# Shaping a minibinder to the RNA-binding domain of ribonuclease 3

The surface this binder covers is a patchwork of helix, strand and loop. Phenylalanine, methionine and valine side chains give it a greasy character, while arginines, a lysine and a glutamate add charge. It belongs to the double-stranded RNA-binding (DRBM) domain of ribonuclease 3 from Geobacter metallireducens.

Target sequence: DFKTEFQEMVQTRFGTAPTYELIATDGPPHDRRFTVIAMVAGKRMGEGAGRSKKEAEQAAARQVLARFAA

Starting minibinder, 90 residues: GSEDELSEEGEKEFLEKLRNADDTKDVAAVIEFISKAESERKLRQKIKVVKKYLKENPDTLSEKRKRNIRNIIEFIAFMIKEKAKESKKQ

At the outset, the binder's helix 2 rests against target F14 and G15, and the loop after it reaches target A41 and K43. Helix 4 covers a wider area, including target R13, F14, V40, M45, R67 and F68. All structures and effects on binding described here are computed predictions, not laboratory measurements. Each mutant is made from, and compared with, the best design so far, called the parent sequence.

Mutant 1. A28→V enlarges a helix 2 alanine that lies against target G15 and shares a backbone hydrogen bond with target F14. Predicted target engagement is reduced relative to the parent sequence. The mutant has no reliable placement on the target, so the cause is uncertain, though a branched side chain may fit awkwardly so near the target's backbone. Alanine stays.

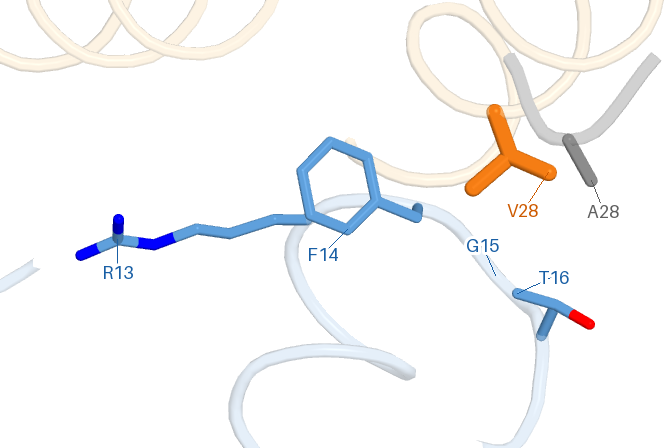
A28→V beside target R13, F14, G15 and T16, with the old side chain in gray, the new one in orange and target residues in blue. Only one of the repeated predictions is pictured each time, with dashes for its possible hydrogen bonds; some don't hold up in repeat predictions, and the text doesn't count them.

Mutant 2. F78→V shrinks a helix 4 residue whose ring touches target M45, V64, R67 and F68. For this binder, the substitution is predicted to help binding, and it joins the parent sequence. Valine keeps all those partners except V64. Binder E74 now reaches target F68 and binder E82 meets target R44 and M45, although binder S35 leaves target A41. The smaller side chain may let the helix settle closer.

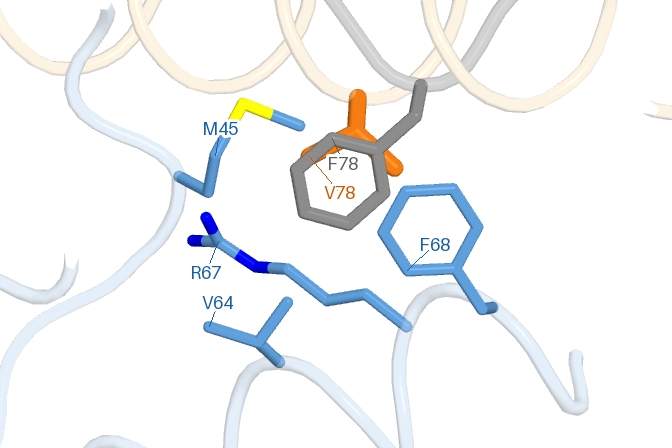
F78→V among target M45, V64, R67 and F68.

Mutant 3. N71→I and K85→I put hydrophobic side chains on helix 4. The asparagine hydrogen-bonds to target R13, and the lysine forms a salt bridge with target E47 while sitting near the positive target R67. On this prediction, the pair would make binding far weaker, and it is dropped. No dependable complex emerges. Isoleucine can supply neither polar interaction, but either substitution could be responsible.

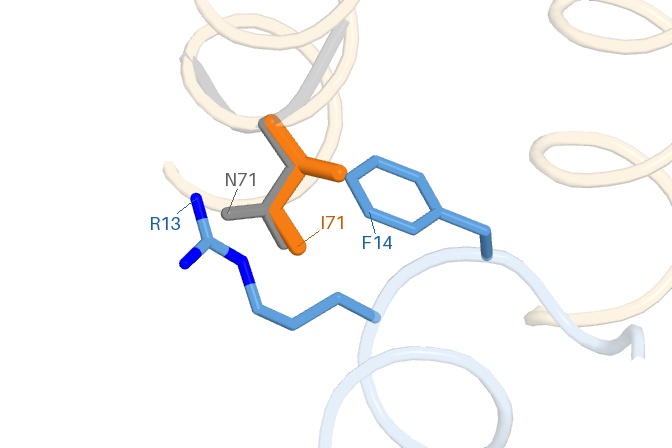
N71→I, overlaid on the parent's pose, near target R13 and F14.

Mutant 4. V27→L lengthens a helix 2 residue touching target F14, and M79→G removes a helix 4 side chain lying against target K43. The predicted outcome is a large loss of binding, so the parent sequence stands. The bound arrangement is uncertain. Glycine gives up packing and tends to loosen helices, which makes it a plausible cause, though leucine might also crowd F14.

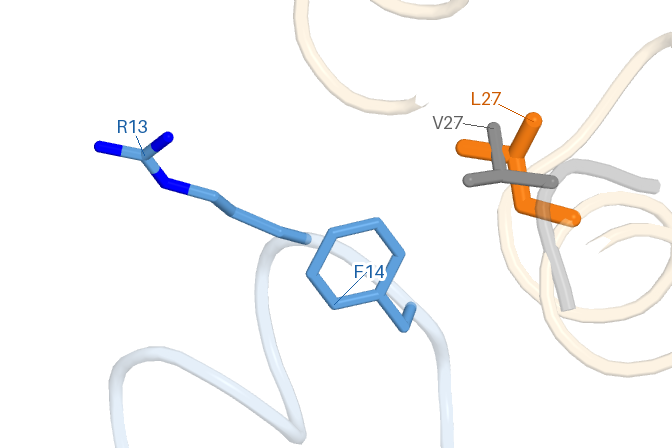
V27→L next to target R13 and F14.

Mutant 5. K83→R and E86→M lie late in helix 4, where the lysine has no consistent partner and the glutamate only grazes target R44. This variant's predicted affinity roughly matches that of the parent sequence, which is retained. Methionine rests against R44, and binder K89 gains a salt bridge with target E47. However, binder R83 approaches target K43 and binder E82 approaches target E47, so repulsion between like charges may cancel the gains.

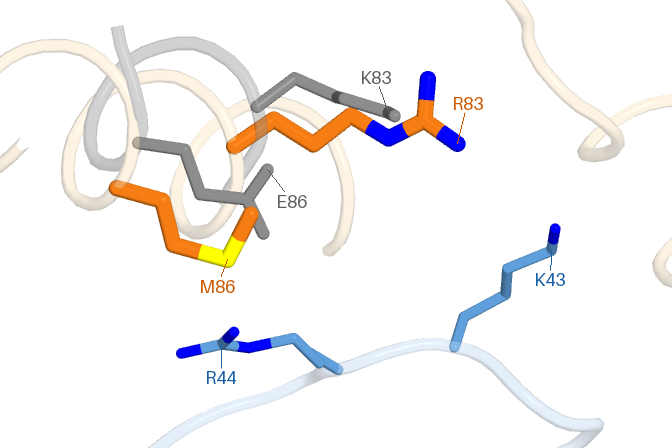
E86→M and K83→R with target K43 and R44.

Mutant 6. N71→Y replaces the helix 4 asparagine that leans on and hydrogen-bonds to target R13. With the binder modified this way, its computed affinity holds about steady, and asparagine stays. Tyrosine loses the hydrogen bond but lies against both R13 and target F14, perhaps trading a polar interaction for packing of similar value. That hydrogen bond therefore seems replaceable.

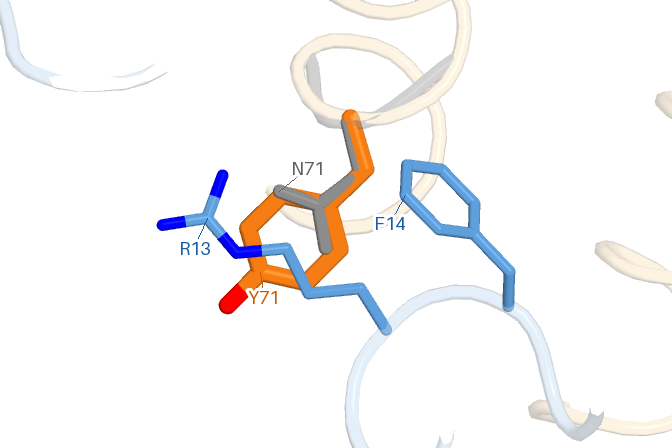
N71→Y alongside target R13 and F14.

Mutant 7. E32→Y alters a helix 2 residue that brushes target A41, while F75→H alters a helix 4 ring nestled among target F14, V40 and M45. Modelled engagement is greatly reduced, and neither substitution is kept. The binder finds no convincing position. A polar histidine probably suits this greasy patch poorly, although the tyrosine's share is unknown.

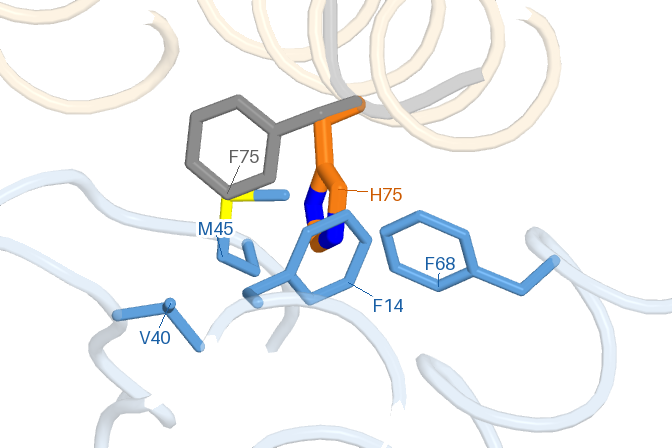
F75→H, overlaid on the parent's pose, among target F14, V40, M45 and F68.

Mutant 8. A28→V, F75→H and V78→S come together. Binder A28 skims target F14 and G15, F75 contacts target F14, V40 and M45, and V78 contacts target M45, R67 and F68. The combination is predicted to hinder binding severely and is discarded. There is no trustworthy structure to inspect. A28→V is already unfavorable alone, and placing polar groups around M45 plausibly adds to the cost.

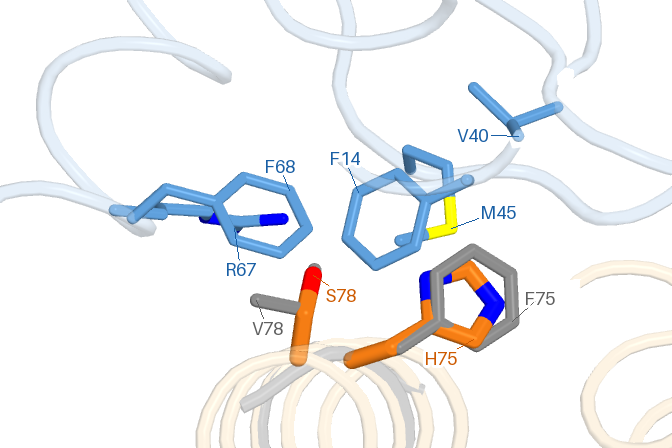
F75→H and V78→S, overlaid on the parent's pose, with target F14, V40, M45, R67 and F68.

Mutant 9. A28→S, A37→F and E82→K span helix 2, the loop and helix 4. Binder A28 lightly touches target F14 and G15, and A37 just reaches target K43. Binder E82 lies along target R44 and M45 and forms a salt bridge with target R67. On this prediction, binding would be much weaker, so all three are left behind. The docking is unresolved, but reversing a charge between target arginines is a reasonable suspect.

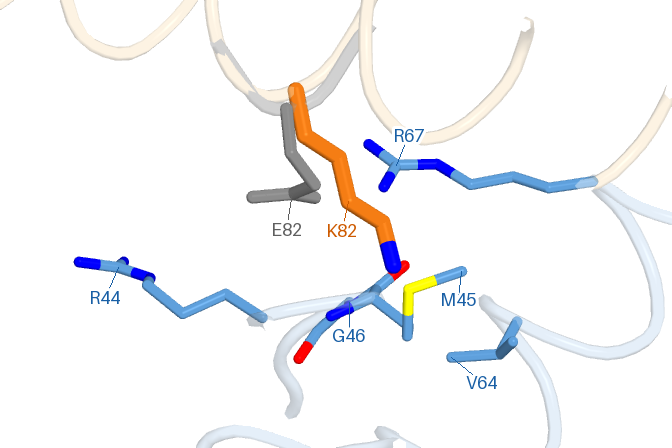
E82→K, overlaid on the parent's pose, near target R44, M45, G46, V64 and R67.

Mutant 10. T24→L changes a helix 2 threonine resting on target G15. E82→F changes the helix 4 glutamate that contacts target R44 and M45 and pairs with R67. The predicted outcome is a large gain in binding, and both enter the parent sequence. Leucine touches target R13 as well as G15. Phenylalanine spreads across target I37, R44, M45, G46 and R67, suggesting that covering the strands can outweigh a salt bridge, though neither substitution is tested alone. Hydrogen bonding to target K43 also shifts from binder S35 to the backbones of I31 and I34, and binder K36 meets target G42.

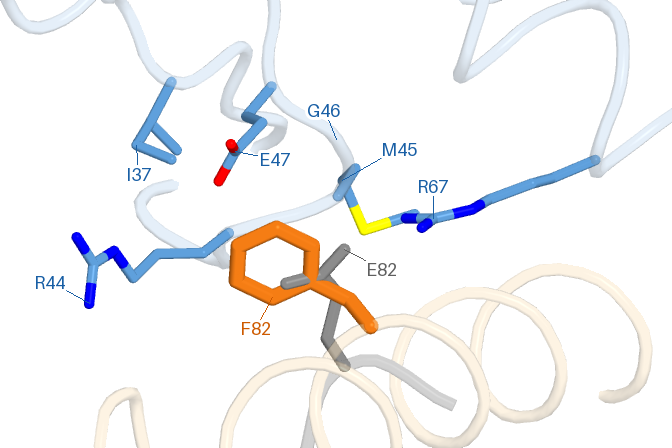
E82→F with target I37, R44, M45, G46, E47 and R67.

Mutant 11. N71→Q and V78→W enlarge two helix 4 residues, the first touching target R13 and F14, the second target M45, R67 and F68. This variant's predicted affinity is sharply decreased, and the parent sequence is unchanged. No clear binding mode appears. Tryptophan may be too bulky, consistent with valine outperforming phenylalanine here, but glutamine could contribute too.

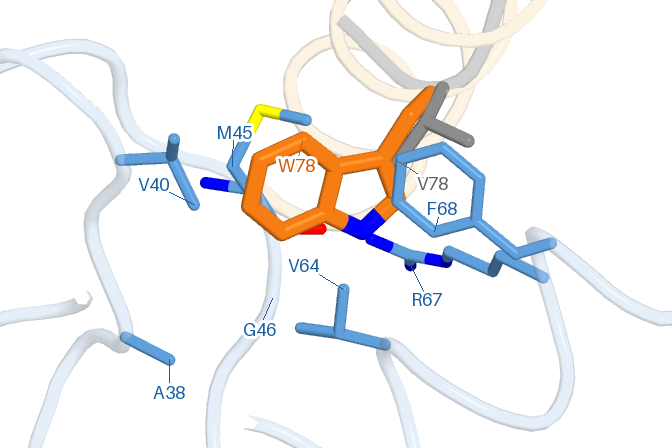
V78→W, overlaid on the parent's pose, amid target residues including V40, M45, V64, R67 and F68.

Mutant 12. S35→Q lengthens a loop residue in glancing contact with target K43, and F75→M replaces the ring against target F14, V40, K43 and M45. Through these substitutions, modelled affinity falls, and neither is adopted. Both new residues keep the old partners, but binder L24 loses target R13, and binder K81 loses a hydrogen bond to the backbone of target R67. Flexible methionine may fill the site less snugly than a flat ring.

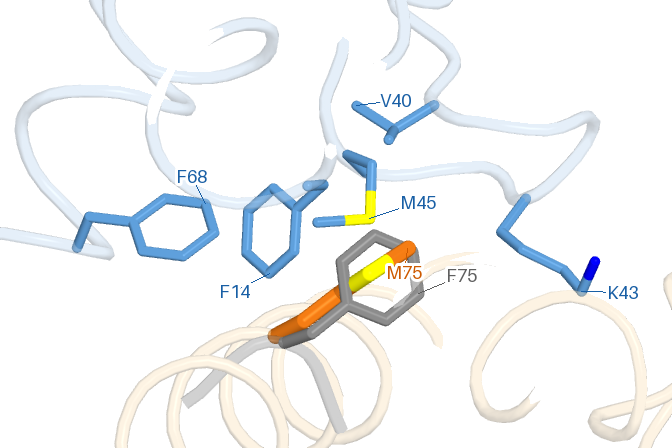
F75→M among target F14, V40, K43, M45 and F68.

Mutant 13. E74→A and M79→G trim helix 4. The glutamate forms a salt bridge with target R13 and touches target F68, while the methionine lies against target K43 and M45. Predicted engagement is far below that of the parent sequence, which stays. The mutant cannot be placed with any certainty. Lost charge pairing, lost packing and a floppier helix could all play a part.

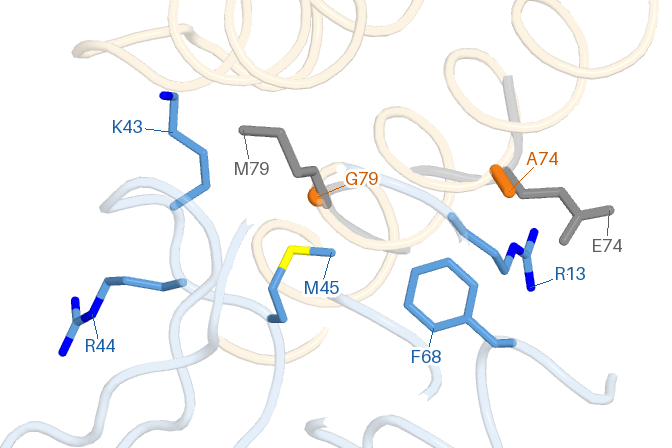
E74→A and M79→G, overlaid on the parent's pose, with target R13, K43, R44, M45 and F68.

Mutant 14. I31→V shortens a helix 2 residue that touches target F14 and makes a backbone hydrogen bond to target K43. For this binder, the substitution is predicted to be about neutral, so isoleucine remains. Valine preserves both interactions, which probably explains the tolerance. Nearby, binder E32 gains a backbone hydrogen bond to K43, while binder K36 leaves target G42.

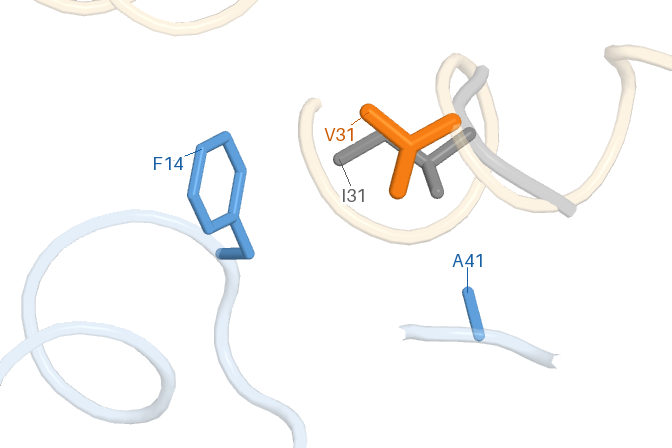
I31→V beside target F14 and A41.

Mutant 15. I34→A is paired with F75→M. The loop isoleucine holds target K43 through packing and a backbone hydrogen bond, and the phenylalanine contacts target F14, V40, K43 and M45. On this prediction, binding would be far weaker, and the mutant is set aside. Alanine makes no lasting contact and methionine loses K43. Binder I31 also loses its bond to K43, although S35 forms one. Since the drop exceeds that of mutant 12, which shares F75→M, the isoleucine may help brace the loop.

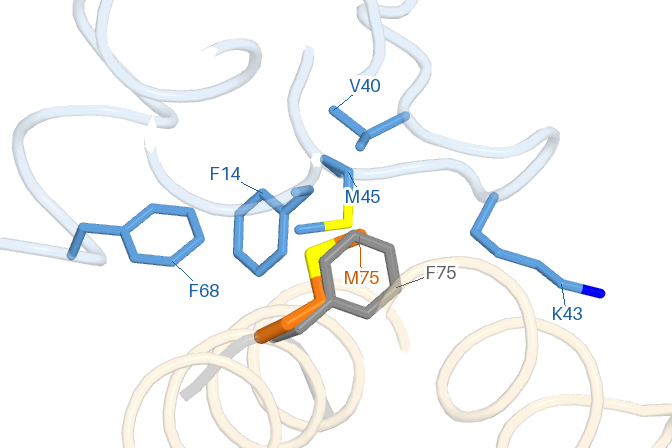
F75→M with target F14, V40, K43, M45 and F68 around it.

Mutant 16. L24→S and A28→L move bulk along helix 2, where the leucine touches target R13 and G15 and the alanine grazes target F14. The computed outcome is a loss of binding, so the parent sequence carries on. Binder S24 meets F14 and L28 reaches target T16, but the backbone bonds from binder I31 and I34 to target K43 disappear. The redistributed bulk may nudge the helix and loop out of position.

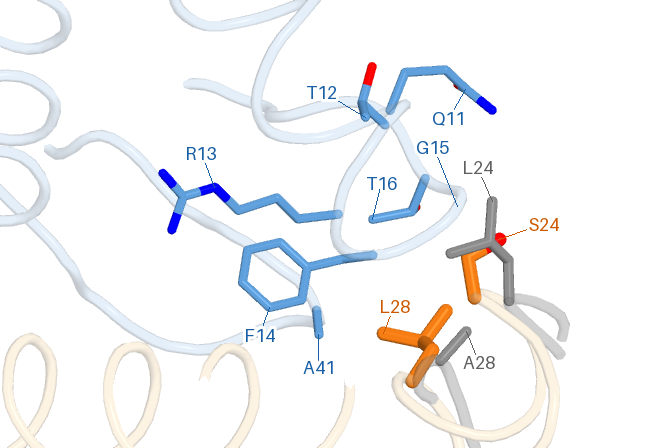
L24→S and A28→L near target residues including R13, F14, G15 and T16.

Mutant 17. E74→D, K85→E and K89→R alter charged residues on helix 4. Binder E74 pairs with target R13 and touches F68, K85 sits near the like charge of target R67, and K89 pairs with target E47. This variant's predicted affinity is increased, and all three substitutions are carried forward. D74 and R89 preserve their salt bridges, while E85 forms one with R67. Binder N71 gains a hydrogen bond to the R13 backbone, though binder K81 loses its bond to R67. Turning repulsion into attraction at position 85 is a plausible explanation, but its effect is not isolated.

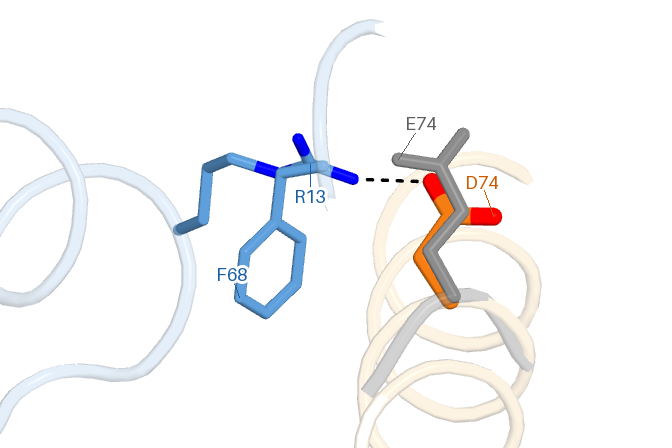
E74→D beside target R13 and F68.

The best design overall is mutant 17, which carries T24→L, E74→D, F78→V, E82→F, K85→E and K89→R. It is predicted to bind far better than the starting design, and its interface is modelled with confidence.

Final sequence: GSEDELSEEGEKEFLEKLRNADDLKDVAAVIEFISKAESERKLRQKIKVVKKYLKENPDTLSEKRKRNIRNIIDFIAVMIKFKAEESKRQ

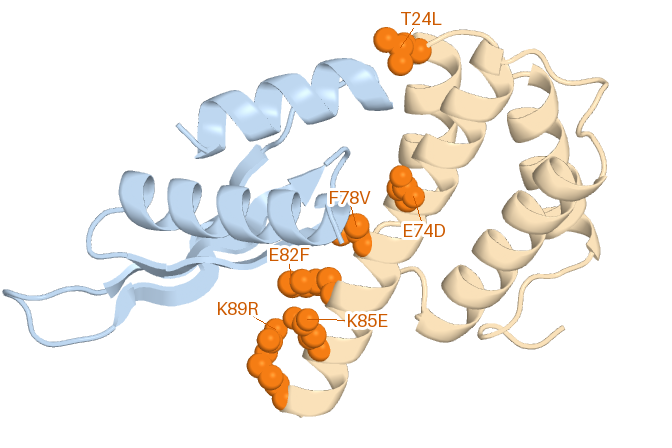
The whole final complex, with the target in pale blue, the binder in pale orange and side chains that differ from the start as orange spheres.

For this target, the predictions favor a hydrophobic face on binder helix 4 that surrounds target M45. Size appears to matter along it: phenylalanine at 75, a compact valine at 78, methionine at 79 and a ring at 82 to cover the strands. On helix 2, binder L24, V27 and I31 gather around target F14, with valine also tolerated at 31. The backbones of binder I31 and I34 hold target K43.

Around that center, the predictions favor complementary charges: acidic residues at binder 74, 85 and 86 facing target R13, R67 and R44, and a basic residue at 89 facing target E47. Binder position 71 accepts asparagine or tyrosine.

The predictions disfavor mutants that enlarge binder A28, trim I34, replace the phenylalanine at 75, make 78 bulky or polar, put glycine at 79 or place a positive charge at 82. Most of those substitutions appear only in combination, so the clearest individual preferences are alanine over valine at 28 and valine over phenylalanine at 78.